# Side-chain changes in a minibinder against a Clp N-terminal domain protein

The target was a Clp protease N-terminal domain-containing protein from *Streptomyces acidiscabies*, possibly represented here by a single domain. The binding site was a largely helical surface that combined a hydrophobic patch with several arginines, and the binder was a 75-residue miniprotein that engaged it through two helices.

Target sequence: MSEDAVRDVARSIAEARSAGHGEVSAVHVLLSIARHRGTARSLLDAAGADYETVRAALVAGEGGRLGRELPWSREMETILHLSQSLTRKYFNSTHLLGLILDHDEGCVVLLEGCGVQVAALRAAVAAELG

Starting binder sequence: MSLEELEDLFAKILNALLSAMLNEGIDMFEKEAEKSGGKPSEEEEDIFLDLLASTIKKAKDDLYDRFEELKKKLQ

Predicted starting complex, target first:
Amino acid sequence: MSEDAVRDVARSIAEARSAGHGEVSAVHVLLSIARHRGTARSLLDAAGADYETVRAALVAGEGGRLGRELPWSREMETILHLSQSLTRKYFNSTHLLGLILDHDEGCVVLLEGCGVQVAALRAAVAAELG
Amino acid sequence: MSLEELEDLFAKILNALLSAMLNEGIDMFEKEAEKSGGKPSEEEEDIFLDLLASTIKKAKDDLYDRFEELKKKLQ
């Protein structure tokens, strides 16, 4: 994983804690991608899925921090496993976004609820990855 | 154990280490911010997370290289 992808995963923990959620899921990684300048954020912005839009769609948890060691969601474990099995040094935030769209139906539903054309976003990701 | 099973196990080990390093690093940062009587600014948190990610990426690359060496020895 490149440094930008590691940063997205790192911030996703902070995003889950801030939301008061009991696990780190792909939506928290999506928020992290939307937060940092880069190609993956640009693809989200073009699709209408900026940080504030996605954050506004997120349902708040029971509050505060539930603990310092949040588990990964099942889907997030699959995504992280694939990121390591695909570990050539070229796994970046755009690859991570692609895995989210392919493996986390909850994120797809959330994005569609925001008015995002997910098929078009998938195509843009695929075009960027070659 | 097959090569595929060994690679799967290594990916799980890397993910477990990644999770532990990130959680401990974030916990330490938040505890230090609490000692200062406040919450870190968004900018301070971003700088810390960038440094943490850079450090973790270097450690992960080193572990990946060592795993590749181990795989060669088991052939």

All structures and effects described here were derived from computational prediction rather than measurement. Each mutant was built on, and compared with, the best design so far, termed the incumbent. Mutations always refer to the binder.

## Lys57Ser

Introducing Lys57Ser raised predicted binding to the target. In helix 2, the lysine had rested against target Ser2 and Glu3. Serine kept the Glu3 contact and hydrogen-bonded to the backbone of target Met1, suggesting that a short hydroxyl side chain suited the target's N-terminus. Binder Ser54 also settled against Glu3, although binder Asp46 lost its salt bridge to target Arg35. This mutant became the incumbent.

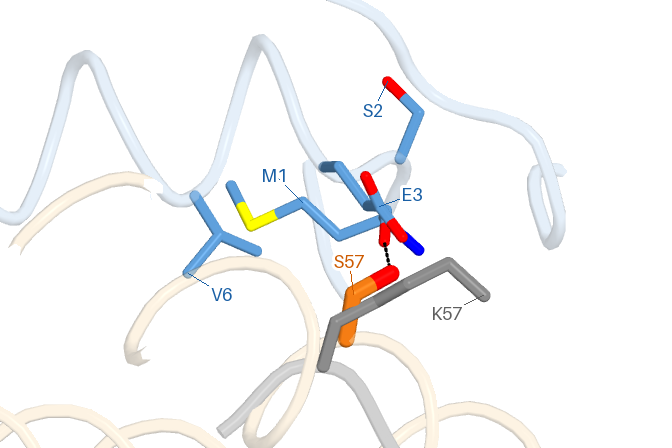
Lys57Ser beside target Met1, Ser2, Glu3 and Val6, with the old side chain in gray, the new one in orange and target residues in blue. In every panel, a dashed line is a polar contact in that particular model; the description keeps to bonds found in a majority of the models.

## Asp27Asn

With Asp27Asn, binding was expected to stay level with the incumbent. The salt bridge from this helix 1 position to target Arg17 became a hydrogen bond, and the asparagine also touched target Gly67. A neutral polar partner appeared sufficient, perhaps because binder Glu30 offered Arg17 another carboxylate. The incumbent was retained.

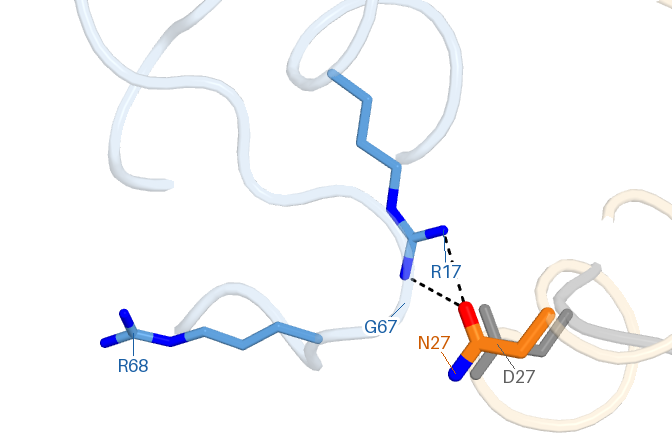
Asp27Asn with target Arg17, Gly67 and Arg68.

## Ile26Val

Predicted affinity declined with Ile26Val. Isoleucine in helix 1 had lain against target Ile13, whereas valine, one carbon smaller, only grazed Ala10, Ile13 and Arg17. The hydrogen bond from binder Asn23 to target Arg17 and the contact of binder Ser54 with target Glu3 also disappeared. Valine was probably too short to cover the hydrophobic patch, and it was not kept.

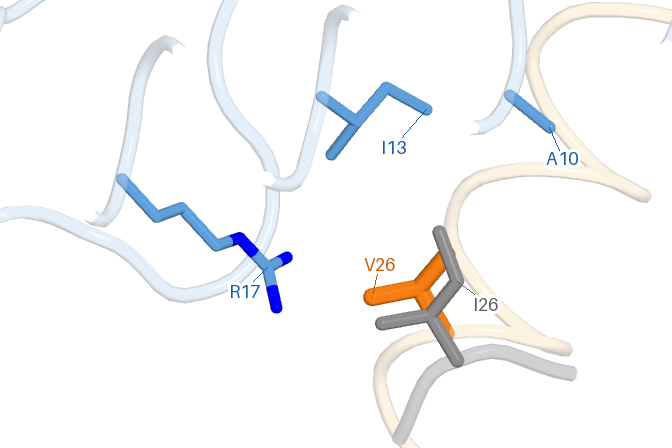
Ile26Val with target Ala10, Ile13 and Arg17.

## Ser19Lys/Ile26Gln/Asp46Gln

The Ser19Lys/Ile26Gln/Asp46Gln form was predicted to perform worse than the incumbent. In helix 1, Lys19 exchanged a hydrogen bond to target Glu69 for a salt bridge to Glu77 and lay along Trp72 and Leu80. Gln26 still met target Ile13, but with a polar side chain, and neighboring binder Leu22 lost contact with target Val9 and Ile13. In helix 2, Gln46 touched target Arg11 without the former salt bridge. Weaker hydrophobic packing and the lost charge pair may have outweighed the gains, although the individual effects could not be separated. The mutant was discarded.

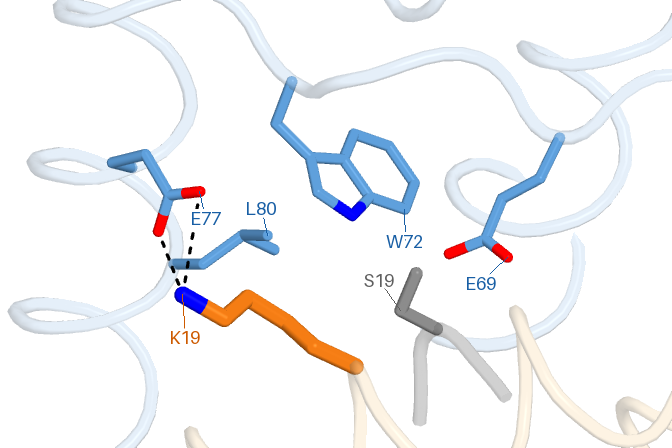
Ser19Lys with target Glu69, Trp72, Glu77 and Leu80.

## Ser19Thr/Ala53Met/Lys60Glu

Introducing Ser19Thr/Ala53Met/Lys60Glu sharply lowered predicted binding. The complex could not be modelled reliably, so only the earlier contacts were informative. Ser19 had engaged target Glu69 and Trp72, while in helix 2, Ala53 had sat against target Val6 and Arg7, and Lys60 had contacted Met1 and Gln84. Crowding by methionine at the alanine position was one plausible cause, but any of the mutations could have contributed. None was carried forward.

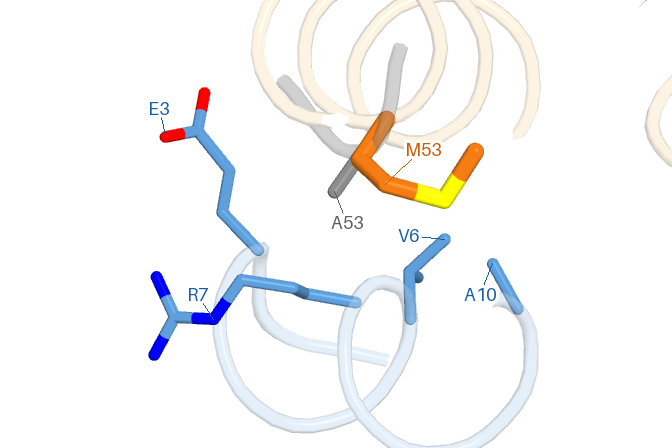
Ala53Met with target Glu3, Val6, Arg7 and Ala10.

## Ser57Glu

With Ser57Glu, binding was expected to decrease. Serine had bonded to the backbone of target Met1 and touched Glu3, whereas the glutamate mutant yielded no dependable binding geometry. A longer, negative side chain may have forfeited that bond while being repelled by Glu3. Serine, favored over both lysine and glutamate, stayed.

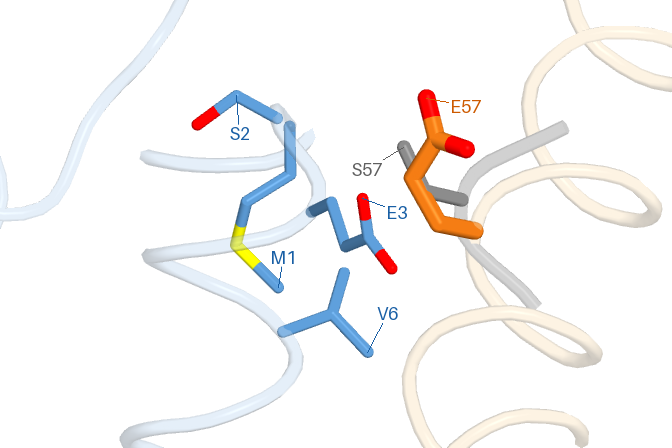
Ser57Glu with target Met1, Ser2, Glu3 and Val6.

## Ser54Ala

Predicted affinity for Ser54Ala showed no real departure from the incumbent. Removing the hydroxyl from this helix 2 residue eliminated a hydrogen bond to target Glu3 but preserved side-chain contact, and binder Ala11 gained a contact with target Gln84. The hydrogen bond apparently contributed little, as is common where water can substitute. The incumbent was unchanged.

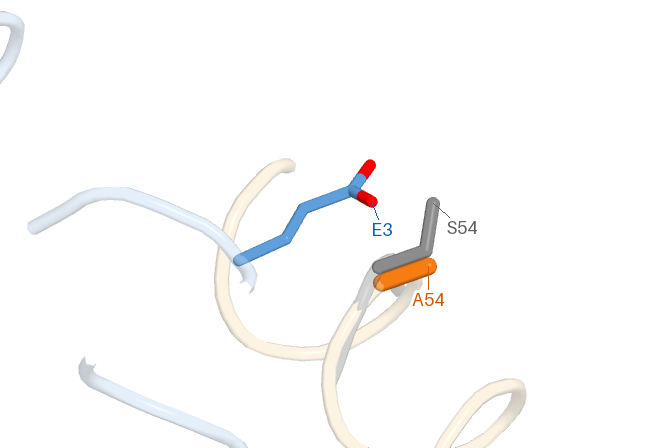
Ser54Ala with target Glu3.

## Asp46Asn

The Asp46Asn form was predicted to bind less well than the incumbent. Its salt bridge to target Arg11 was reduced to a neutral hydrogen bond. Because asparagine is nearly the same shape as aspartate, the loss pointed to the charge itself, in contrast to the same substitution at binder position 27. Aspartate was kept.

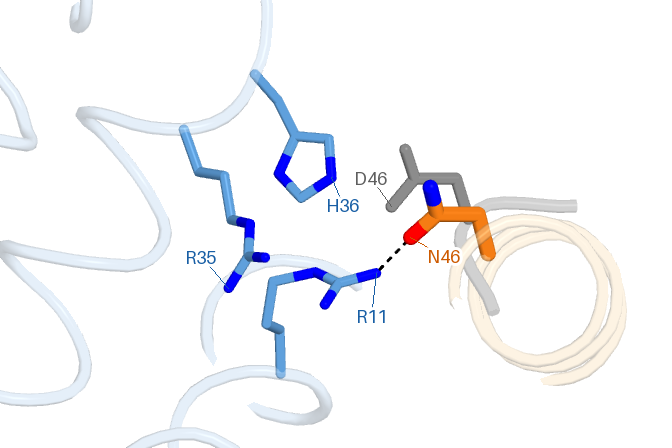
Asp46Asn with target Arg11, Arg35 and His36.

## Glu7Leu/Ala11Gln/Phe67Met

Introducing Glu7Leu/Ala11Gln/Phe67Met lowered predicted binding. Glu7 in helix 1 and Phe67 in helix 2 had made no persistent target contact, and Ala11 had only brushed target His81 and Gln84. In the mutant, Gln11 hydrogen-bonded to the backbone of target Gln84 and Leu86, Met67 lay against Leu86, and Leu7 skimmed it.

Existing interactions were rearranged, however: binder Asp8 lost its bond to target His81, while binder Leu14 and Asn15 lost their packing with target Gln84 and Leu80, respectively, and found other partners. The new contacts may have displaced better ones, and the mutant was set aside.

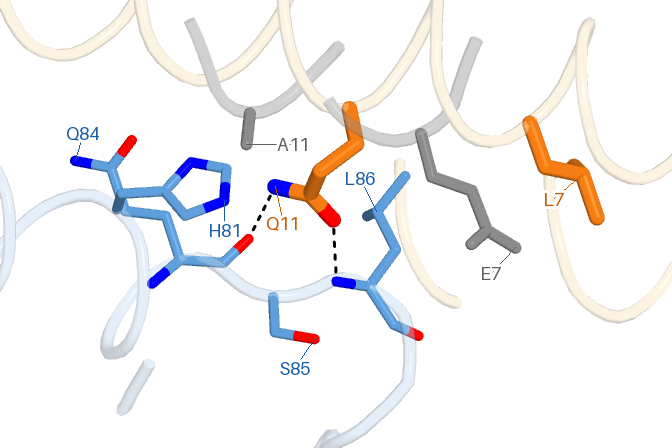
Ala11Gln and Glu7Leu with target His81, Gln84, Ser85 and Leu86.

## Ala53Tyr

With Ala53Tyr, binding was expected to fall steeply. Alanine had fitted against target Val6 and Arg7, and with tyrosine no credible complex emerged. This single mutation suggested that the target helix approached too closely to admit a large side chain, consistent with the earlier mutant containing Met53. Alanine remained.

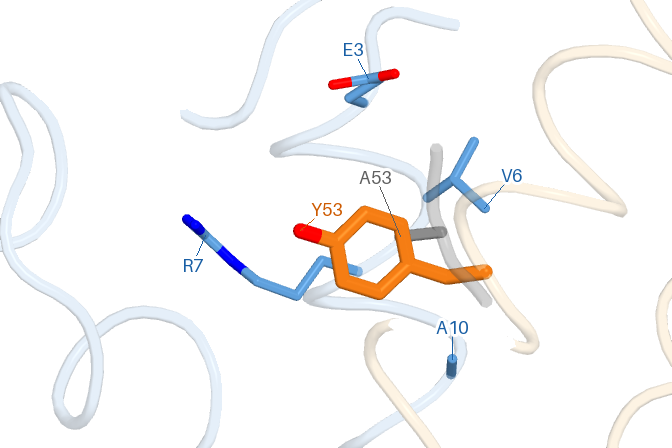
Ala53Tyr with target Glu3, Val6, Arg7 and Ala10.

## Asn23Ser

Predicted affinity declined with Asn23Ser. In helix 1, asparagine had both touched target Glu69 and hydrogen-bonded to Arg17. Serine preserved only the Glu69 contact, presumably because it could not reach the arginine. The mutation was not adopted.

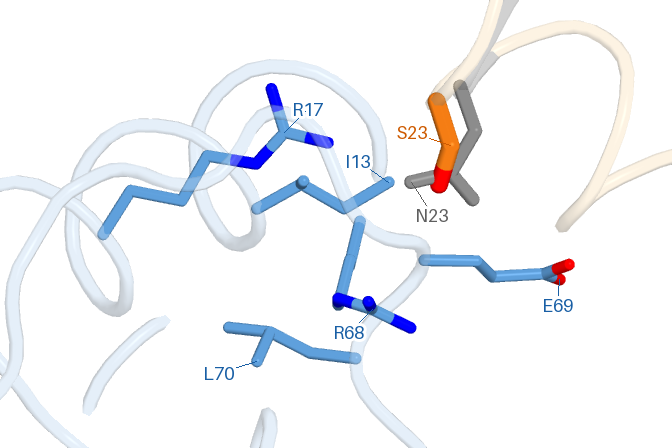
Asn23Ser with target Ile13, Arg17, Arg68, Glu69 and Leu70.

## Glu7Asp/Asp8Ser/Asp50Ser

The Glu7Asp/Asp8Ser/Asp50Ser form was predicted to outperform the incumbent. Position 7 still had no stable target contact. Ser8 in helix 1 gave up the hydrogen bond to target His81, and Ser50 in helix 2 gave up the salt bridge to target Arg7, each now only grazing its former partner. The sole gain was between binder Ala11 and target Gln84. These contacts did not explain the improvement, and no single mutation could be credited. All three entered the new incumbent.

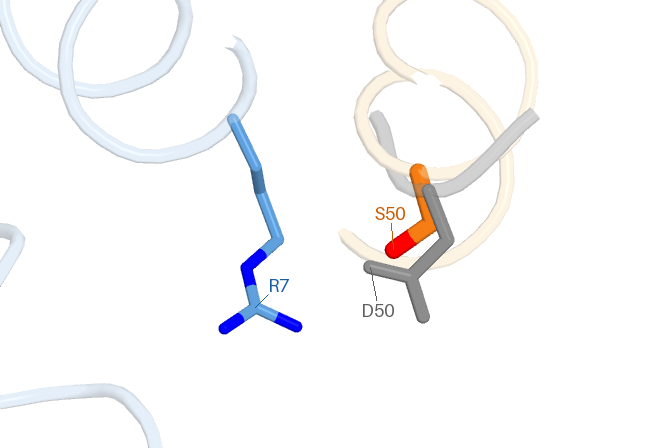
Asp50Ser with target Arg7.

## Lys60Met

Introducing Lys60Met greatly raised predicted binding. The helix 2 lysine had hydrogen-bonded to target Gln84, which methionine only brushed. Elsewhere, binder Leu18 came to rest against target Met1, while binder Ala11 lost its contact with Gln84. An uncharged side chain may have avoided the cost of partly burying a charge and let the nearby hydrophobic surfaces close together, although the contact changes were modest for so large an effect. This mutant became the incumbent.

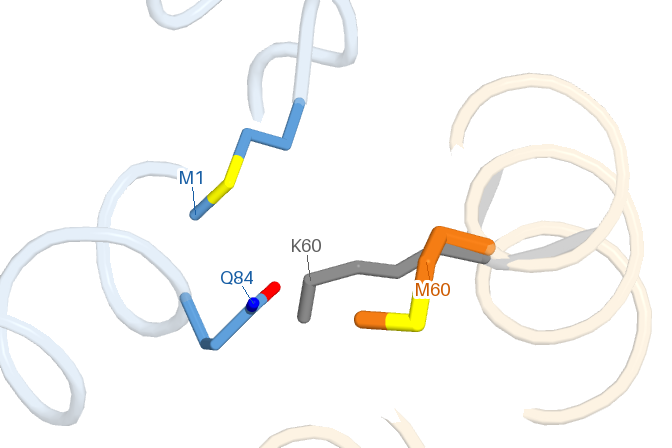
Lys60Met with target Met1 and Gln84.

## Asp46Asn in the Met60 background

With Asp46Asn in this background, binding was expected to decrease. The salt bridge to target Arg11 vanished, and this time asparagine made no lasting contact in its place. Binder Leu22 also lost target Ile13, and binder Ser57 lost a bond to the backbone of target Glu3. The repeated decline supported a need for negative charge here, and Asp46 was retained.

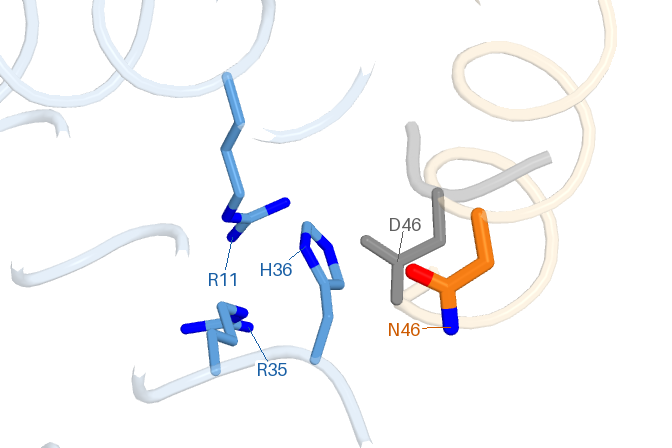
Asp46Asn with target Arg11, Arg35 and His36.

## Tyr64Trp

Predicted affinity for Tyr64Trp was about that of the incumbent. Tyrosine in helix 2 had leaned on target Lys89. Tryptophan instead met Gln84 and Arg88 and hydrogen-bonded to Gln84, which binder Ala11 also touched again. This edge of the site seemed to accommodate either ring, with one set of contacts offsetting the other. Tyrosine stayed.

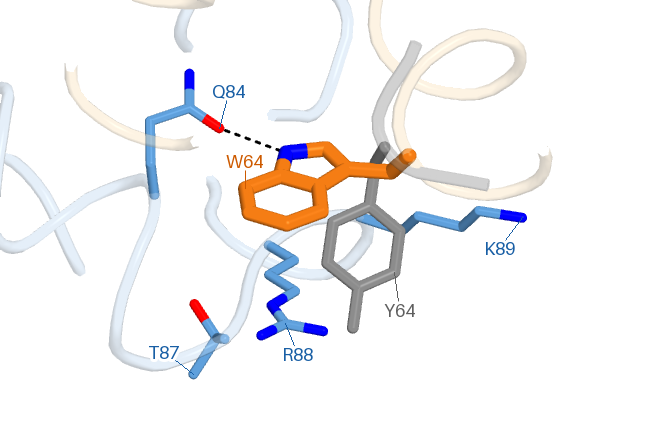
Tyr64Trp with target Gln84, Thr87, Arg88 and Lys89.

## Leu18Met/Ser19Val/Ile56Val

The Leu18Met/Ser19Val/Ile56Val form was predicted to perform on a par with the incumbent. In helix 1, Met18 maintained contact with target Met1, and Val19 remained against target Trp72 without serine's hydrogen bond to it. Val56 in helix 2 still met target Val6. Binder Asn15 lost its bonds to target Leu80 and Gln84, while binder Ala11, Lys12 and Leu22 gained contacts with target Gln84, His81 and Val6, respectively. Added packing may have balanced the lost bonds. The incumbent was kept.

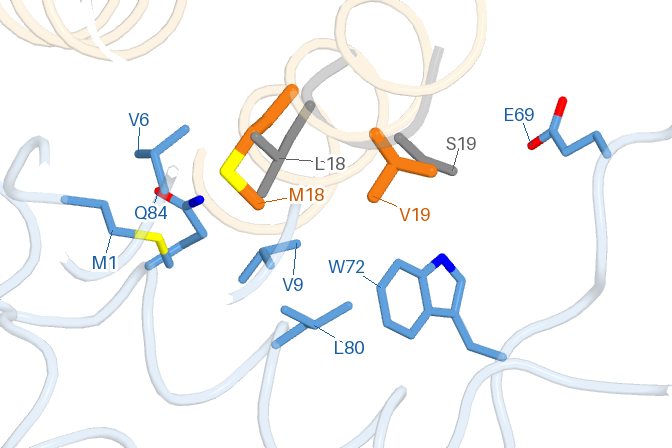
Leu18Met and Ser19Val with target Met1, Val6, Val9, Glu69, Trp72, Leu80 and Gln84.

## Asn15Gln/Ser19Pro/Glu30Lys

Introducing Asn15Gln/Ser19Pro/Glu30Lys, all in helix 1, sharply lowered predicted binding. Gln15 abandoned the bonds to target Gln84 and the Leu80 backbone for bonds to His81 and the Glu77 backbone. Pro19 touched target Trp72 without hydrogen-bonding to it, and proline tends to distort helices. Lys30 replaced a salt bridge to target Arg17 with a nearby positive charge. Repulsion and helix strain were both plausible causes, but neither was isolated. The mutant was rejected.

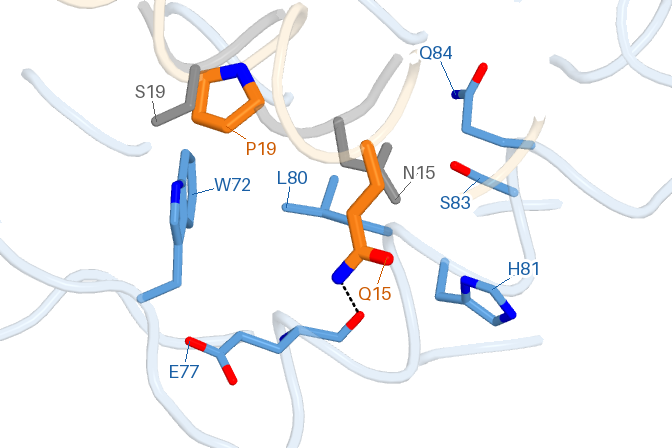
Asn15Gln and Ser19Pro with target Trp72, Glu77, Leu80, His81, Ser83 and Gln84.

## The resulting design and the preferences of the site

The best design overall was Glu7Asp/Asp8Ser/Asp50Ser/Lys57Ser/Lys60Met. It was predicted to bind far better than the starting design, and its interface was modelled with confidence.

Final binder sequence: MSLEELDSLFAKILNALLSAMLNEGIDMFEKEAEKSGGKPSEEEEDIFLSLLASTISKAMDDLYDRFEELKKKLQ

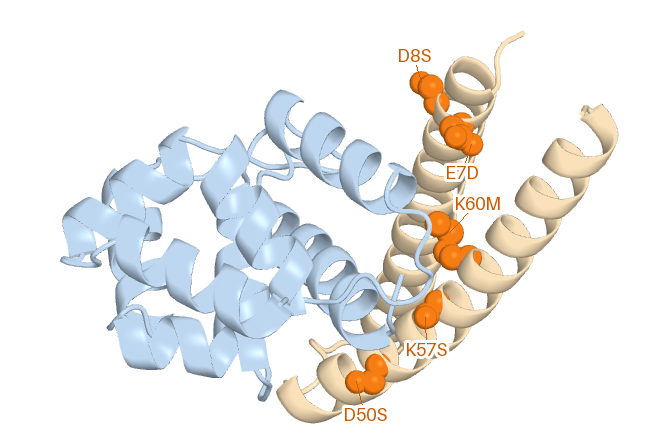
The final complex, with the target in pale blue, the binder in pale orange and side chains that differ from the start as orange spheres.

The predictions favored a close-fitting hydrophobic center, in which binder Leu18, Leu22, Ile26, Ala53 and Ile56 covered target Met1, Val6, Val9, Ala10 and Ile13. Position 26 preferred the reach of isoleucine, and position 53 a very small side chain. Near the target's N-terminus, serine at 57 and uncharged methionine at 60 were each favored over lysine.

Around this center, the models favored an acid at binder position 46 for target Arg11 and asparagine at 23 for Arg17. Binder Glu30, Glu42, Glu45 and Asp65 formed further salt bridges with target Arg17, Arg35, Arg11 and Lys89, while binder Asn15 and Ser19 bonded to the Leu80 and Gln84 region and to Trp72, though none of these was tested alone. Positions 27, 54 and 64 tolerated conservative changes, and the acids at 8 and 50 appeared dispensable.

The predictions argued against bulk at 53, shortening at 23 or 26, neutralizing 46 and placing an acid at 57. Less certainly, they also disfavored proline within helix 1 and a positive charge facing target Arg17.